# Mutating a minibinder against molybdenum cofactor guanylyltransferase

The target is molybdenum cofactor guanylyltransferase from Gammaproteobacteria.

Target sequence: MTPLNGLILTGGYSRRMGQDKALIDLEGMTLLDRTYNLLSPFVEQVYVSIRHDQINDVKRAQYPLIIDQVGYAGPIAGILSAGDYDPHSGWLVVACDMPFLDSQTIDQLIHARNLETTATLFQSIDESGVEPLCAIYEPRFFSAISSDSKLIKNASPRETLSKMDLEILNPLNPDALLSANVSIEEITNRPG

Starting sequence of the 63-residue minibinder: MSEPVAEVNGVPIRNPALEIVLDVLYSFGSDETLAEFIRENAEEQAGMTLEELHARAKEFLAR

Backbone model:
Amino acid sequence: MTPLNGLILTGGYSRRMGQDKALIDLEGMTLLDRTYNLLSPFVEQVYVSIRHDQINDVKRAQYPLIIDQVGYAGPIAGILSAGDYDPHSGWLVVACDMPFLDSQTIDQLIHARNLETTATLFQSIDESGVEPLCAIYEPRFFSAISSDSKLIKNASPRETLSKMDLEILNPLNPDALLSANVSIEEITNRPG
Amino acid sequence: MSEPVAEVNGVPIRNPALEIVLDVLYSFGSDETLAEFIRENAEEQAGMTLEELHARAKEFLAR
């Protein structure tokens, strides 16, 4: 049986307004805390992805950490570091900037999980492709990258995924995938 | 006491939950859509939870 672990991406987004949005405290719970609590019932263990320069962040260090490997840019760095950490696990990967994300949406991914594909994920809200930052990545995803590094070289996560065998869903609750960080970095550039 | 966490369209935002919701709406909305949500919520933002503002945003997006 292929186990499932969780990964919360916190290491890849810019903080242009002088505030780390993952750590904005809403009455004793950060966005990170809320995301952790959302995922933990569904997986064996939840880990928090961090950049190396965040290793002394006491809020993130409350949780088990996976440090992004050097040599990659953007959210793919966290995702690949999870695969390096445990290459035999599926990884439920979620960015912590989706404040409306709910258990129904996570449950959709888990019930649709297909071990014969590289990833299970949703059609993006703008219908321009898939949503890479709320998805399950299988061992086959990581094996494919290891076998052909050109799949990620100079490619956005969506471009990488377009070359792979995917299980693609339509979200039952589309507003669950709305991202809070779009107003800072993602408005001017789509993540890549 | 109630220091702003952000400013959106010249309006100080003092509730972090509202700032988060406004960031989400910015990715969808026309300028008019965002301005309308700000008018409805920013002056009475004190004490609103993320859950309350989520519900208002869902209703607003459904229009």
């Amino acid at each position: 049986m292929t186990p499932l672990n969780g990964l919360i991406l916190t290491g890849g987004y810019s903080r242009r307004m002088g505030q780390d949005k993952a750590l904005i405290d809403l009455e004793g719970m950060t966005l990170l805390d809320r995301t952790y609590n959302l995922l933990s019932p569904f997986v064996e263990q939840v880990y928090v992805s961090i950049r190396h320069d965040q290793i002394n962040d006491v809020k993130r260090a409350q949780y088990p950490l996976i440090i992004d490997q050097v040599g990659y840019a953007g959210p793919i760095a966290g995702i690949l570091s999870a695969g390096d950490y445990d290459p035999h696990s599926g990884w439920l990967v979620v960015a912590c900037d989706m404040p409306f994300l709910d258990s129904q949406t996570i449950d959709q991914l888990i019930h649709a999980r297909n071990l014969e594909t590289t990833a299970t994920l949703f059609q993006s809200i703008d219908e321009s492709g898939v949503e890479p930052l709320c998805a399950i990545y299988e061992p086959r995803f990581f094996s494919a990258i290891s076998s052909d590094s050109k799949l990620i070289k100079n490619a956005s996560p969506r471009e990488t995924l377009s070359k792979m065998d995917l299980e693609i869903l339509n979200p039952l609750n589309p507003d669950a995938l709305l991202s809070a960080n779009v107003s800072i970095e993602e408005i001017t550039n789509r993540p890549g | 006491m109630s220091e702003p966490v952000a400013e959106v369209n010249g309006v100080p935002i003092r509730n972090p939950a509202l700032e988060i919701v406004l960031d989400v709406l910015y990715s969808f909305g026309s300028d008019e859509t965002l301005a309308e949500f700000i008018r409805e919520n920013a002056e009475e933002q004190a004490g609103m939870t993320l859950e309350e503002l989520h519900a208002r945003a869902k209703e607003f997006l459904a229009r």

All structures and binding outcomes described here are computed predictions, not measurements.

## 1. Tyr26Phe

For Tyr26Phe in the binder, the model expects binding to rise. The starting design has no reliable placement on the target, whereas this mutant settles into a defined one. The mutation removes a hydroxyl group from a loop residue and keeps its aromatic ring. Phe26 makes no lasting contact with the target, so the benefit may be indirect, perhaps through the shape of the loop. The mutant becomes the running best.

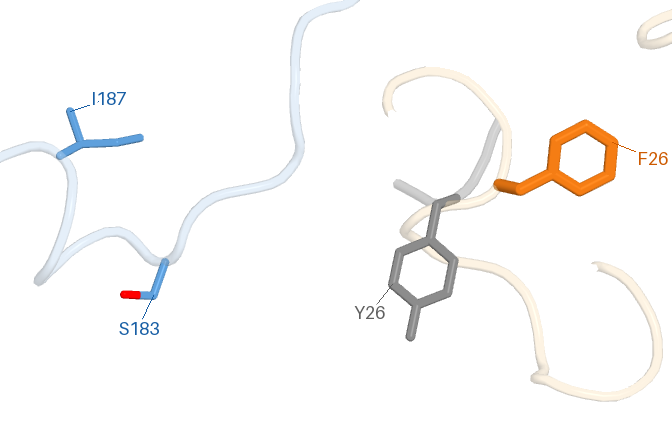
Binder mutation Tyr26Phe, with the old side chain in gray, the new one in orange, and target residues Ser183 and Ile187 in blue. These views use one predicted model apiece and draw its polar contacts as dashes; a bond that most other predictions lack is treated as absent in the text.

## 2. Glu19Asp, Ile20Ala and Leu50Ala

Three shortened side chains in the binder, Glu19Asp, Ile20Ala and Leu50Ala, are predicted to weaken binding greatly. In the running best, Glu19 on helix 1 lies against the target's Arg16 and Met17. Its neighbor Ile20 meets the target's Leu26, Leu31 and Pro99, while Leu50 on helix 3 covers the target's Leu26, Pro99 and Phe100.

The mutant cannot be placed with confidence. Alanine is probably too short to cover this hydrophobic patch, although the loss cannot be assigned to any one mutation. None is kept.

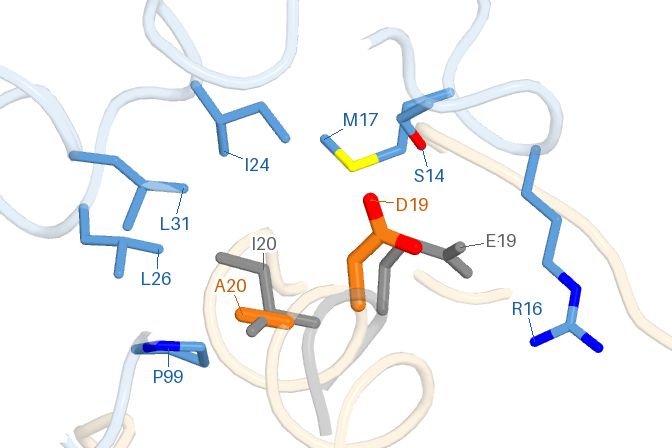
Glu19Asp and Ile20Ala, overlaid on the earlier pose, with target residues including Arg16, Met17, Leu26, Leu31 and Pro99.

## 3. Ile20Lys, Asp23Arg and Val24Ile

If Ile20Lys, Asp23Arg and Val24Ile are introduced into binder helix 1, the predicted verdict is severe impairment. Beforehand, binder Asp23 forms a salt bridge with target Lys21, and binder Val24 nestles among the target's Pro99, Phe100, Leu178 and Ser179. Afterward, no dependable pose remains.

Lysine at position 20 would bring a charge into a hydrophobic patch, arginine at 23 would face another positive residue, and isoleucine at 24 adds bulk. Any of these could contribute, and the running best stands.

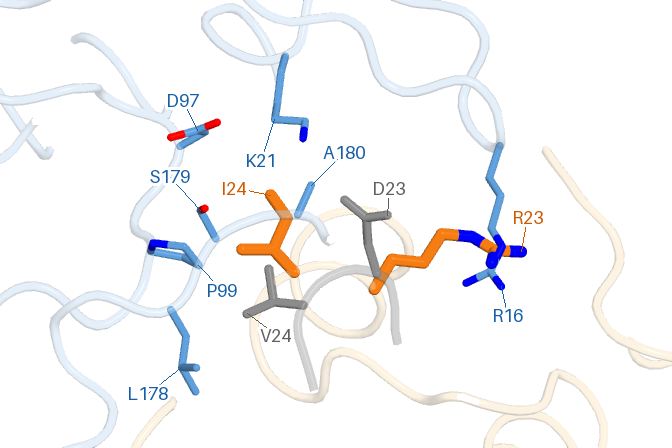
Val24Ile and Asp23Arg, overlaid on the earlier pose, with target residues including Arg16, Lys21, Pro99 and Leu178.

## 4. Glu19Ala

Applied to the running best, Glu19Ala is predicted to be roughly binding-neutral. Alanine gives up the glutamate's contacts with target Arg16 and Met17. The binder's Val5 and Ala6 also part from that loop, and its Asp23 loses the salt bridge to target Lys21. In exchange, binder Val24 reaches target Ala180, and the backbone of binder Leu50 hydrogen-bonds to target Glu27.

The glutamate thus appears dispensable, perhaps because gains elsewhere offset the losses. The mutation is not adopted here.

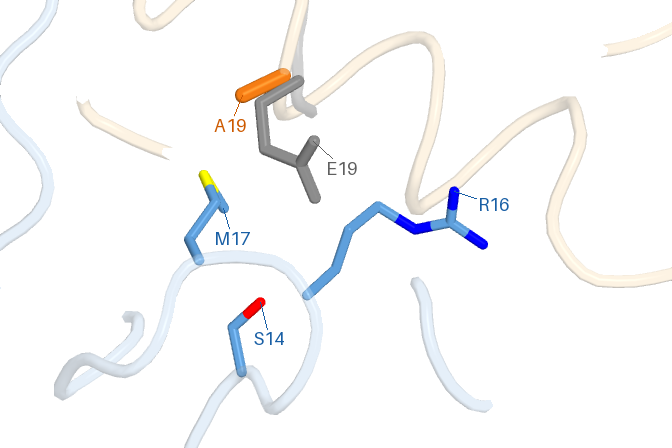
Glu19Ala with target residues Ser14, Arg16 and Met17.

## 5. Val21Met

For Val21Met, the model expects binding to fall. Val21, on binder helix 1, only grazes target Phe100, yet the mutant has no well-defined binding mode. So light a contact hardly explains the result. The longer methionine may disturb the way the helix fits against the rest of the binder. Valine stays.

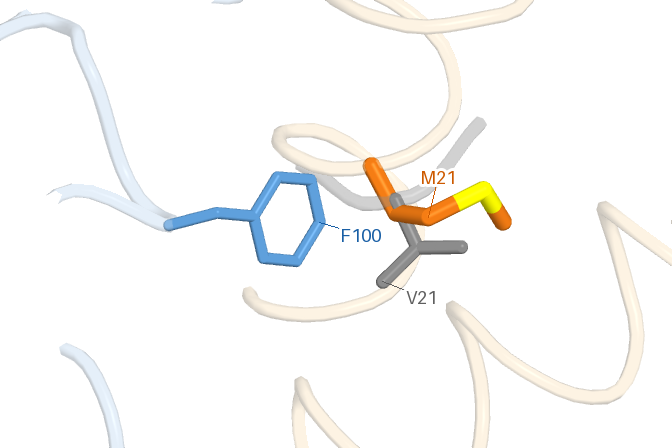
Val21Met with target residue Phe100.

## 6. Phe28Asp

A loop mutation in the binder, Phe28Asp, is predicted to strengthen binding. Neither side chain holds a steady contact with the target, so the contacts offer no explanation. One possibility is that a small, charged residue suits this loop better than a large hydrophobic ring. The running best now carries Tyr26Phe and Phe28Asp.

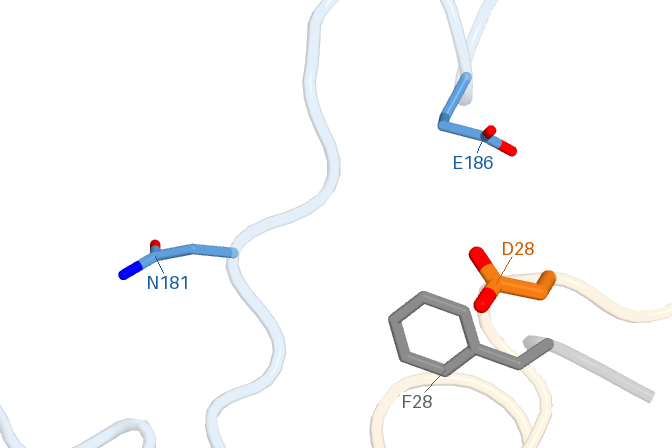
Phe28Asp with target residues Asn181 and Glu186.

## 7. Asp31Ala

If Asp31Ala is introduced, the computed verdict for binding is impairment. Position 31, on binder helix 2, has no persistent target contact before or after, but the salt bridge between binder Asp23 and target Lys21 disappears. Glu19Ala loses that bridge at no evident cost, so it is unlikely to be the whole cause. Aspartate often stabilizes the start of a helix and may do so here. Asp31 is retained.

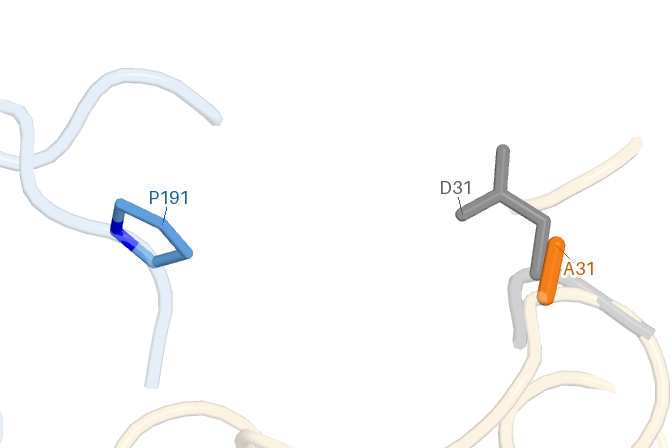
Asp31Ala with target residue Pro191.

## 8. Val24Phe

Applied to the running best, Val24Phe strongly disfavors predicted binding. The binder's valine fits against the target's Pro99, Phe100, Leu178 and Ser179, and with phenylalanine the model finds no convincing pose. Hydrophobic character alone is evidently not enough. The ring may demand an adjustment of the site while offering no polar interaction to repay it. The mutant is set aside.

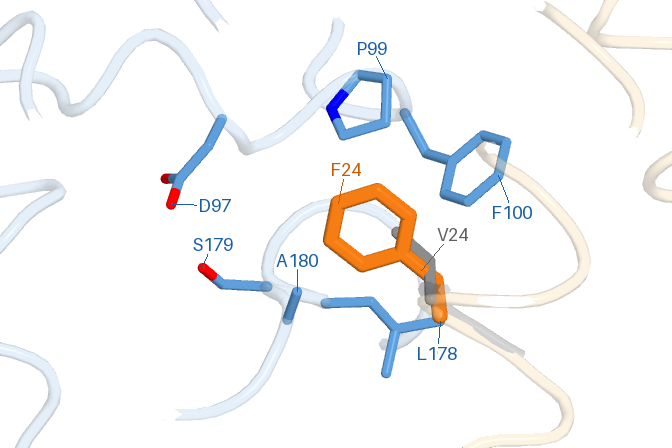
Val24Phe with target residues Asp97, Pro99, Phe100, Leu178, Ser179 and Ala180.

## 9. Ile20Tyr, Leu22Phe and Val24Thr

For Ile20Tyr, Leu22Phe and Val24Thr together, the model expects binding to fall sharply. In the running best, Ile20 touches the target's Ile24, Leu26, Leu31 and Pro99. Binder Leu22 just brushes target Arg16, and binder Val24 sits beside target Pro99 and Phe100.

The mutant has no reliable placement. The aromatic rings may crowd helix 1, and threonine puts a hydroxyl where valine has a methyl group, but these effects cannot be separated. All three mutations are dropped.

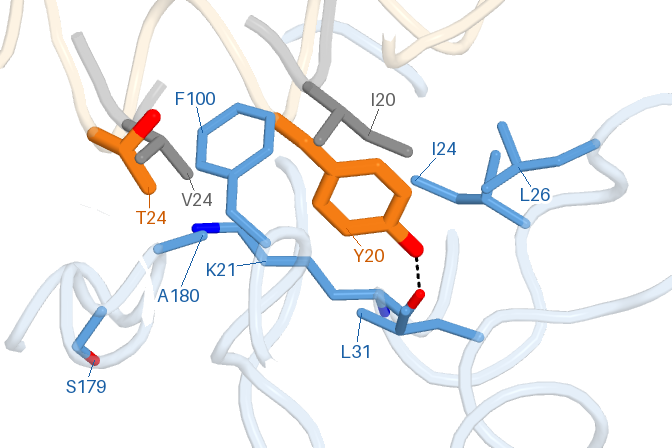
Ile20Tyr and Val24Thr with target residues including Ile24, Leu26, Leu31, Phe100 and Ser179.

## 10. Val5Ile, Ala17Val and Glu19Asp

Changes to the binder's first strand and helix, Val5Ile, Ala17Val and Glu19Asp, are predicted to weaken binding greatly. Binder Ile5 keeps the contact with target Met17, and binder Val17 rests on target Leu26, which alanine scarcely reaches. Binder Asp19 retains the glutamate's contacts, including a salt bridge to target Arg16, and adds a hydrogen bond to target Ser14 and a backbone one to Arg16.

Elsewhere, the backbone of binder Leu50 gains a hydrogen bond to target Glu27, while binder Ala6 leaves target Met17 and binder Ile20 leaves target Leu31. The lost nonpolar contacts may outweigh the new bonds, though they do not clearly explain so large a drop. The running best is unchanged.

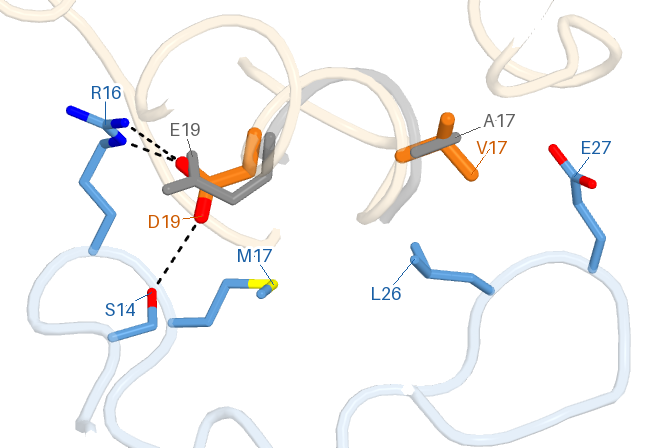
Glu19Asp and Ala17Val with target residues Ser14, Arg16, Met17, Leu26 and Glu27.

## 11. Leu22Gln

If Leu22Gln is introduced, the expected verdict for binding is severe impairment. Binder Leu22 makes only glancing contact with target Arg16, too little to explain why the mutant loses its defined pose. Leucine's shape and hydrophobicity may instead support the binder's own core, holding helix 1 in position. Leucine stays.

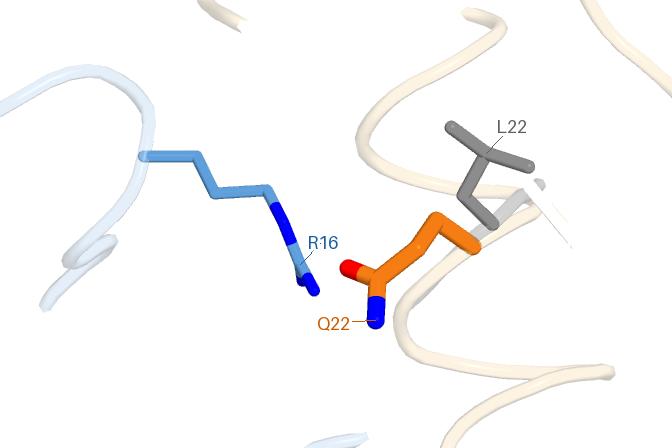
Leu22Gln with target residue Arg16.

## 12. His54Tyr

Applied to the running best, His54Tyr is about binding-neutral in the model. His54, on binder helix 3, lies against target Phe100 and Asp175 and hydrogen-bonds to the aspartate. Tyrosine does the same, although binder Leu25 loses touch with target Phe100. A ring bearing a hydrogen-bond donor seems to serve in either form. With no clear gain, histidine remains.

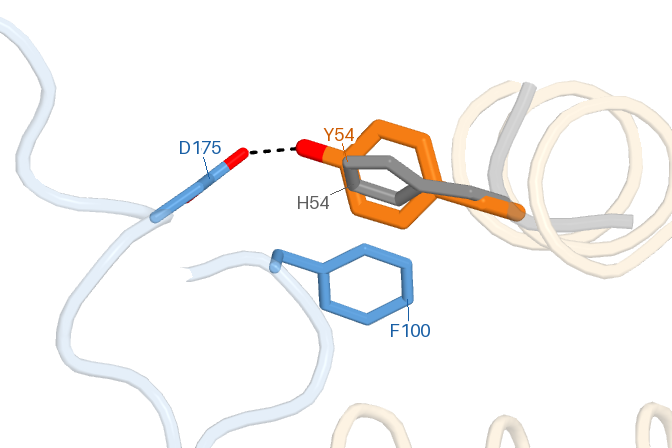
His54Tyr with target residues Phe100 and Asp175.

## 13. Val24Tyr

For Val24Tyr, the model expects binding to hold about level. Tyrosine keeps valine's contacts, extends to target Ala180 and hydrogen-bonds to the backbone of target Asp97. Binder Asp23 gains contact with target Arg16, while binder Ala6 and Pro16 leave target Met17 and binder Ile20 leaves target Ile24.

Tyrosine differs from the poorly tolerated phenylalanine only by a hydroxyl, which suggests that its hydrogen bond pays for accommodating the ring. The running best keeps Val24.

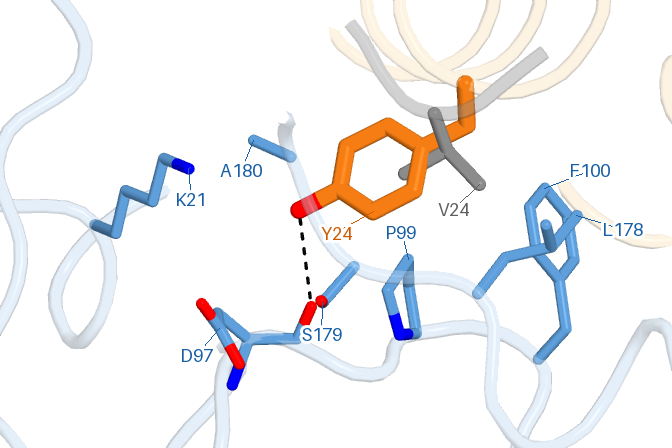
Val24Tyr with target residues including Asp97, Pro99, Phe100, Leu178 and Ala180.

## 14. Ile20Thr, Leu22Tyr and Leu25Lys

Three more polar residues in binder helix 1, from Ile20Thr, Leu22Tyr and Leu25Lys, are predicted to weaken binding greatly. The original side chains respectively cover the patch around target Leu31, skim target Arg16 and lean on target Phe100. The mutant cannot be positioned reliably. A less hydrophobic helix plausibly suits both the target surface and the binder's core less well, but no single mutation can be blamed. None is carried forward.

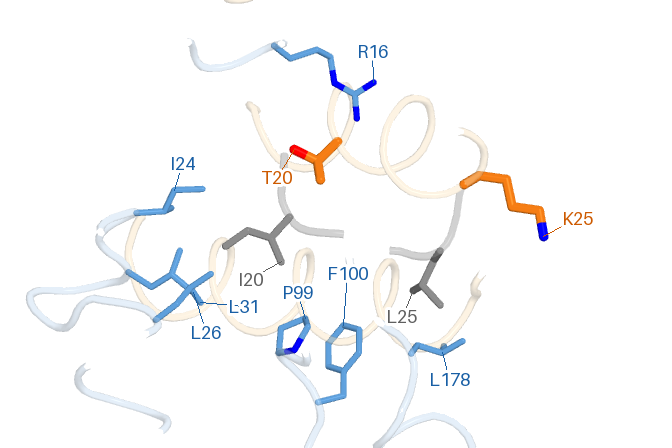
Ile20Thr and Leu25Lys, overlaid on the earlier pose, with target residues including Leu26, Leu31, Pro99 and Phe100.

## 15. Ser30Trp

If Ser30Trp is introduced, the predicted verdict is a large impairment of binding. This binder loop position has no stable target contact with either residue, so the contacts leave the result unexplained. The bulky indole may distort the turn into helix 2, where a small polar serine fits easily. Ser30 is retained.

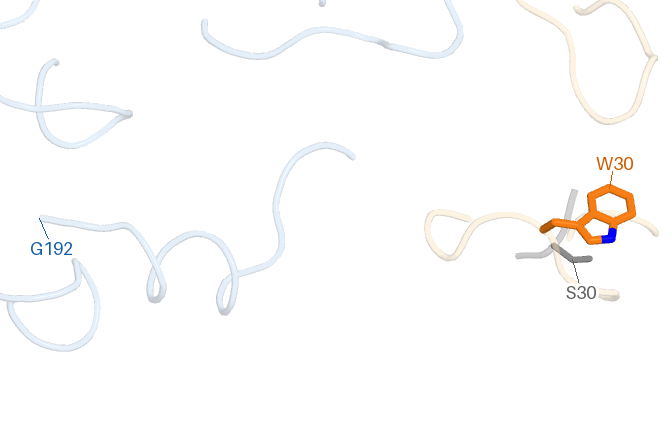
Ser30Trp with target residue Gly192.

## 16. Glu19Ala, Ser27Pro and Gly29Lys

Applied to the running best, Glu19Ala, Ser27Pro and Gly29Lys together favor predicted binding. Binder Ala19 still touches target Met17 but gives up the contact and salt bridge with target Arg16. Binder Asp23 now lies against that arginine and loses its bridge to target Lys21. Binder Pro16 and Ile20 part from target Met17 and Ile24, respectively.

In the binder loop, Pro27 lightly touches target Asn181, where serine has no steady partner, and position 29 stays unengaged. Since Glu19Ala alone is neutral in an earlier background, a stiffer loop may contribute, but no mutant isolates that effect. All three mutations join the running best.

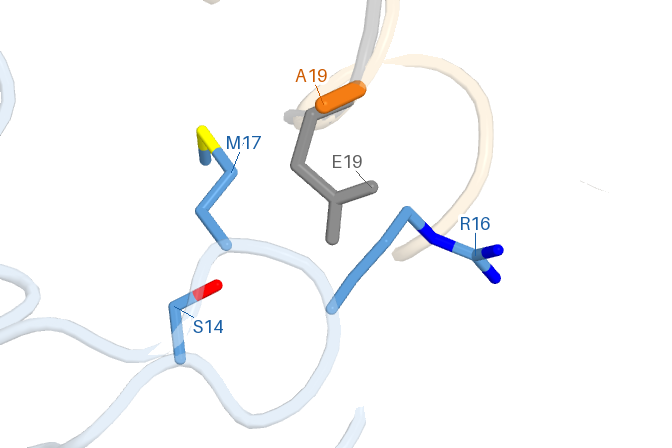
Glu19Ala alongside the target's Ser14, Arg16 and Met17.

## 17. Ile20Leu, Ala46Glu and Ala62Ser

For Ile20Leu, Ala46Glu and Ala62Ser, the model expects binding to rise. Binder Leu20 keeps isoleucine's contacts with target Leu31 and Pro99 but not with target Leu26. Unlike the other replacements tried there, it preserves both size and aliphatic character. Positions 46 and 62, on binder helices 2 and 3, have no lasting target contact before or after. The gain could come from leucine's fit or from a more polar binder surface, and all three mutations are kept.

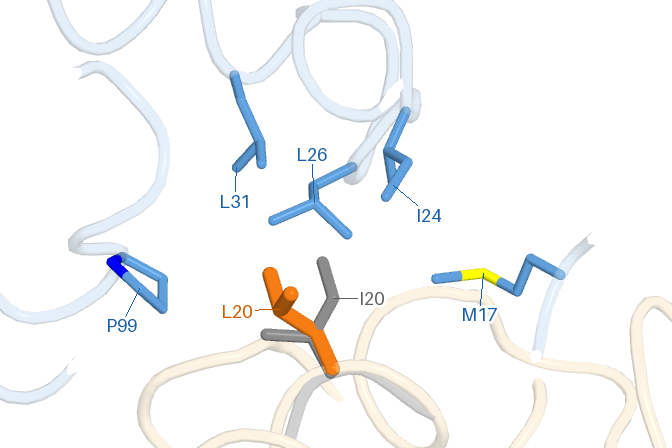
Ile20Leu with target residues Met17, Ile24, Leu26, Leu31 and Pro99.

## The final design and what the target favors

Mutant 17 is the best design overall, with a confidently modelled interface and far better predicted binding than the start. It carries Glu19Ala, Ile20Leu, Tyr26Phe, Ser27Pro, Phe28Asp, Gly29Lys, Ala46Glu and Ala62Ser.

Final sequence: MSEPVAEVNGVPIRNPALALVLDVLFPDKSDETLAEFIRENAEEQEGMTLEELHARAKEFLSR

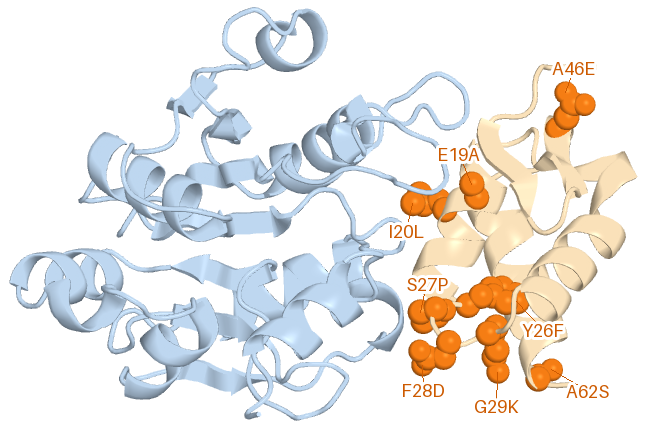
The final complex, with the target in pale blue, the binder in pale orange and side chains that differ from the start as orange spheres.

The predictions favor a hydrophobic center built from binder positions 20, 24, 25 and 50. Position 20 suits leucine or isoleucine against target Leu31 and Pro99. Position 24 suits valine among target Pro99, Phe100 and Leu178 to Ala180, and it tolerates tyrosine, which can reach the target backbone with a hydrogen bond. Binder Leu25 and Leu50 both meet target Phe100, and Leu50 also covers target Leu26 and Pro99.

Around this center, the favored design pairs binder Asp23 with target Arg16 and binder Lys58 with target Asp175 in salt bridges. A hydrogen-bonding ring at binder position 54, histidine or tyrosine, engages target Phe100 and Asp175. The binder's small Val5, Ala6 and Ala19 line the target loop at Arg16 and Met17.

The predictions disfavor phenylalanine at binder position 24 and combinations that make position 20 small, polar, charged or aromatic. Extra hydrogen bonds at the rim do not guarantee a gain. Binder residues with little or no target contact matter too: the model favors keeping Val21, Leu22, Ser30 and Asp31, along with a loop of Phe26, Pro27, Asp28 and Lys29.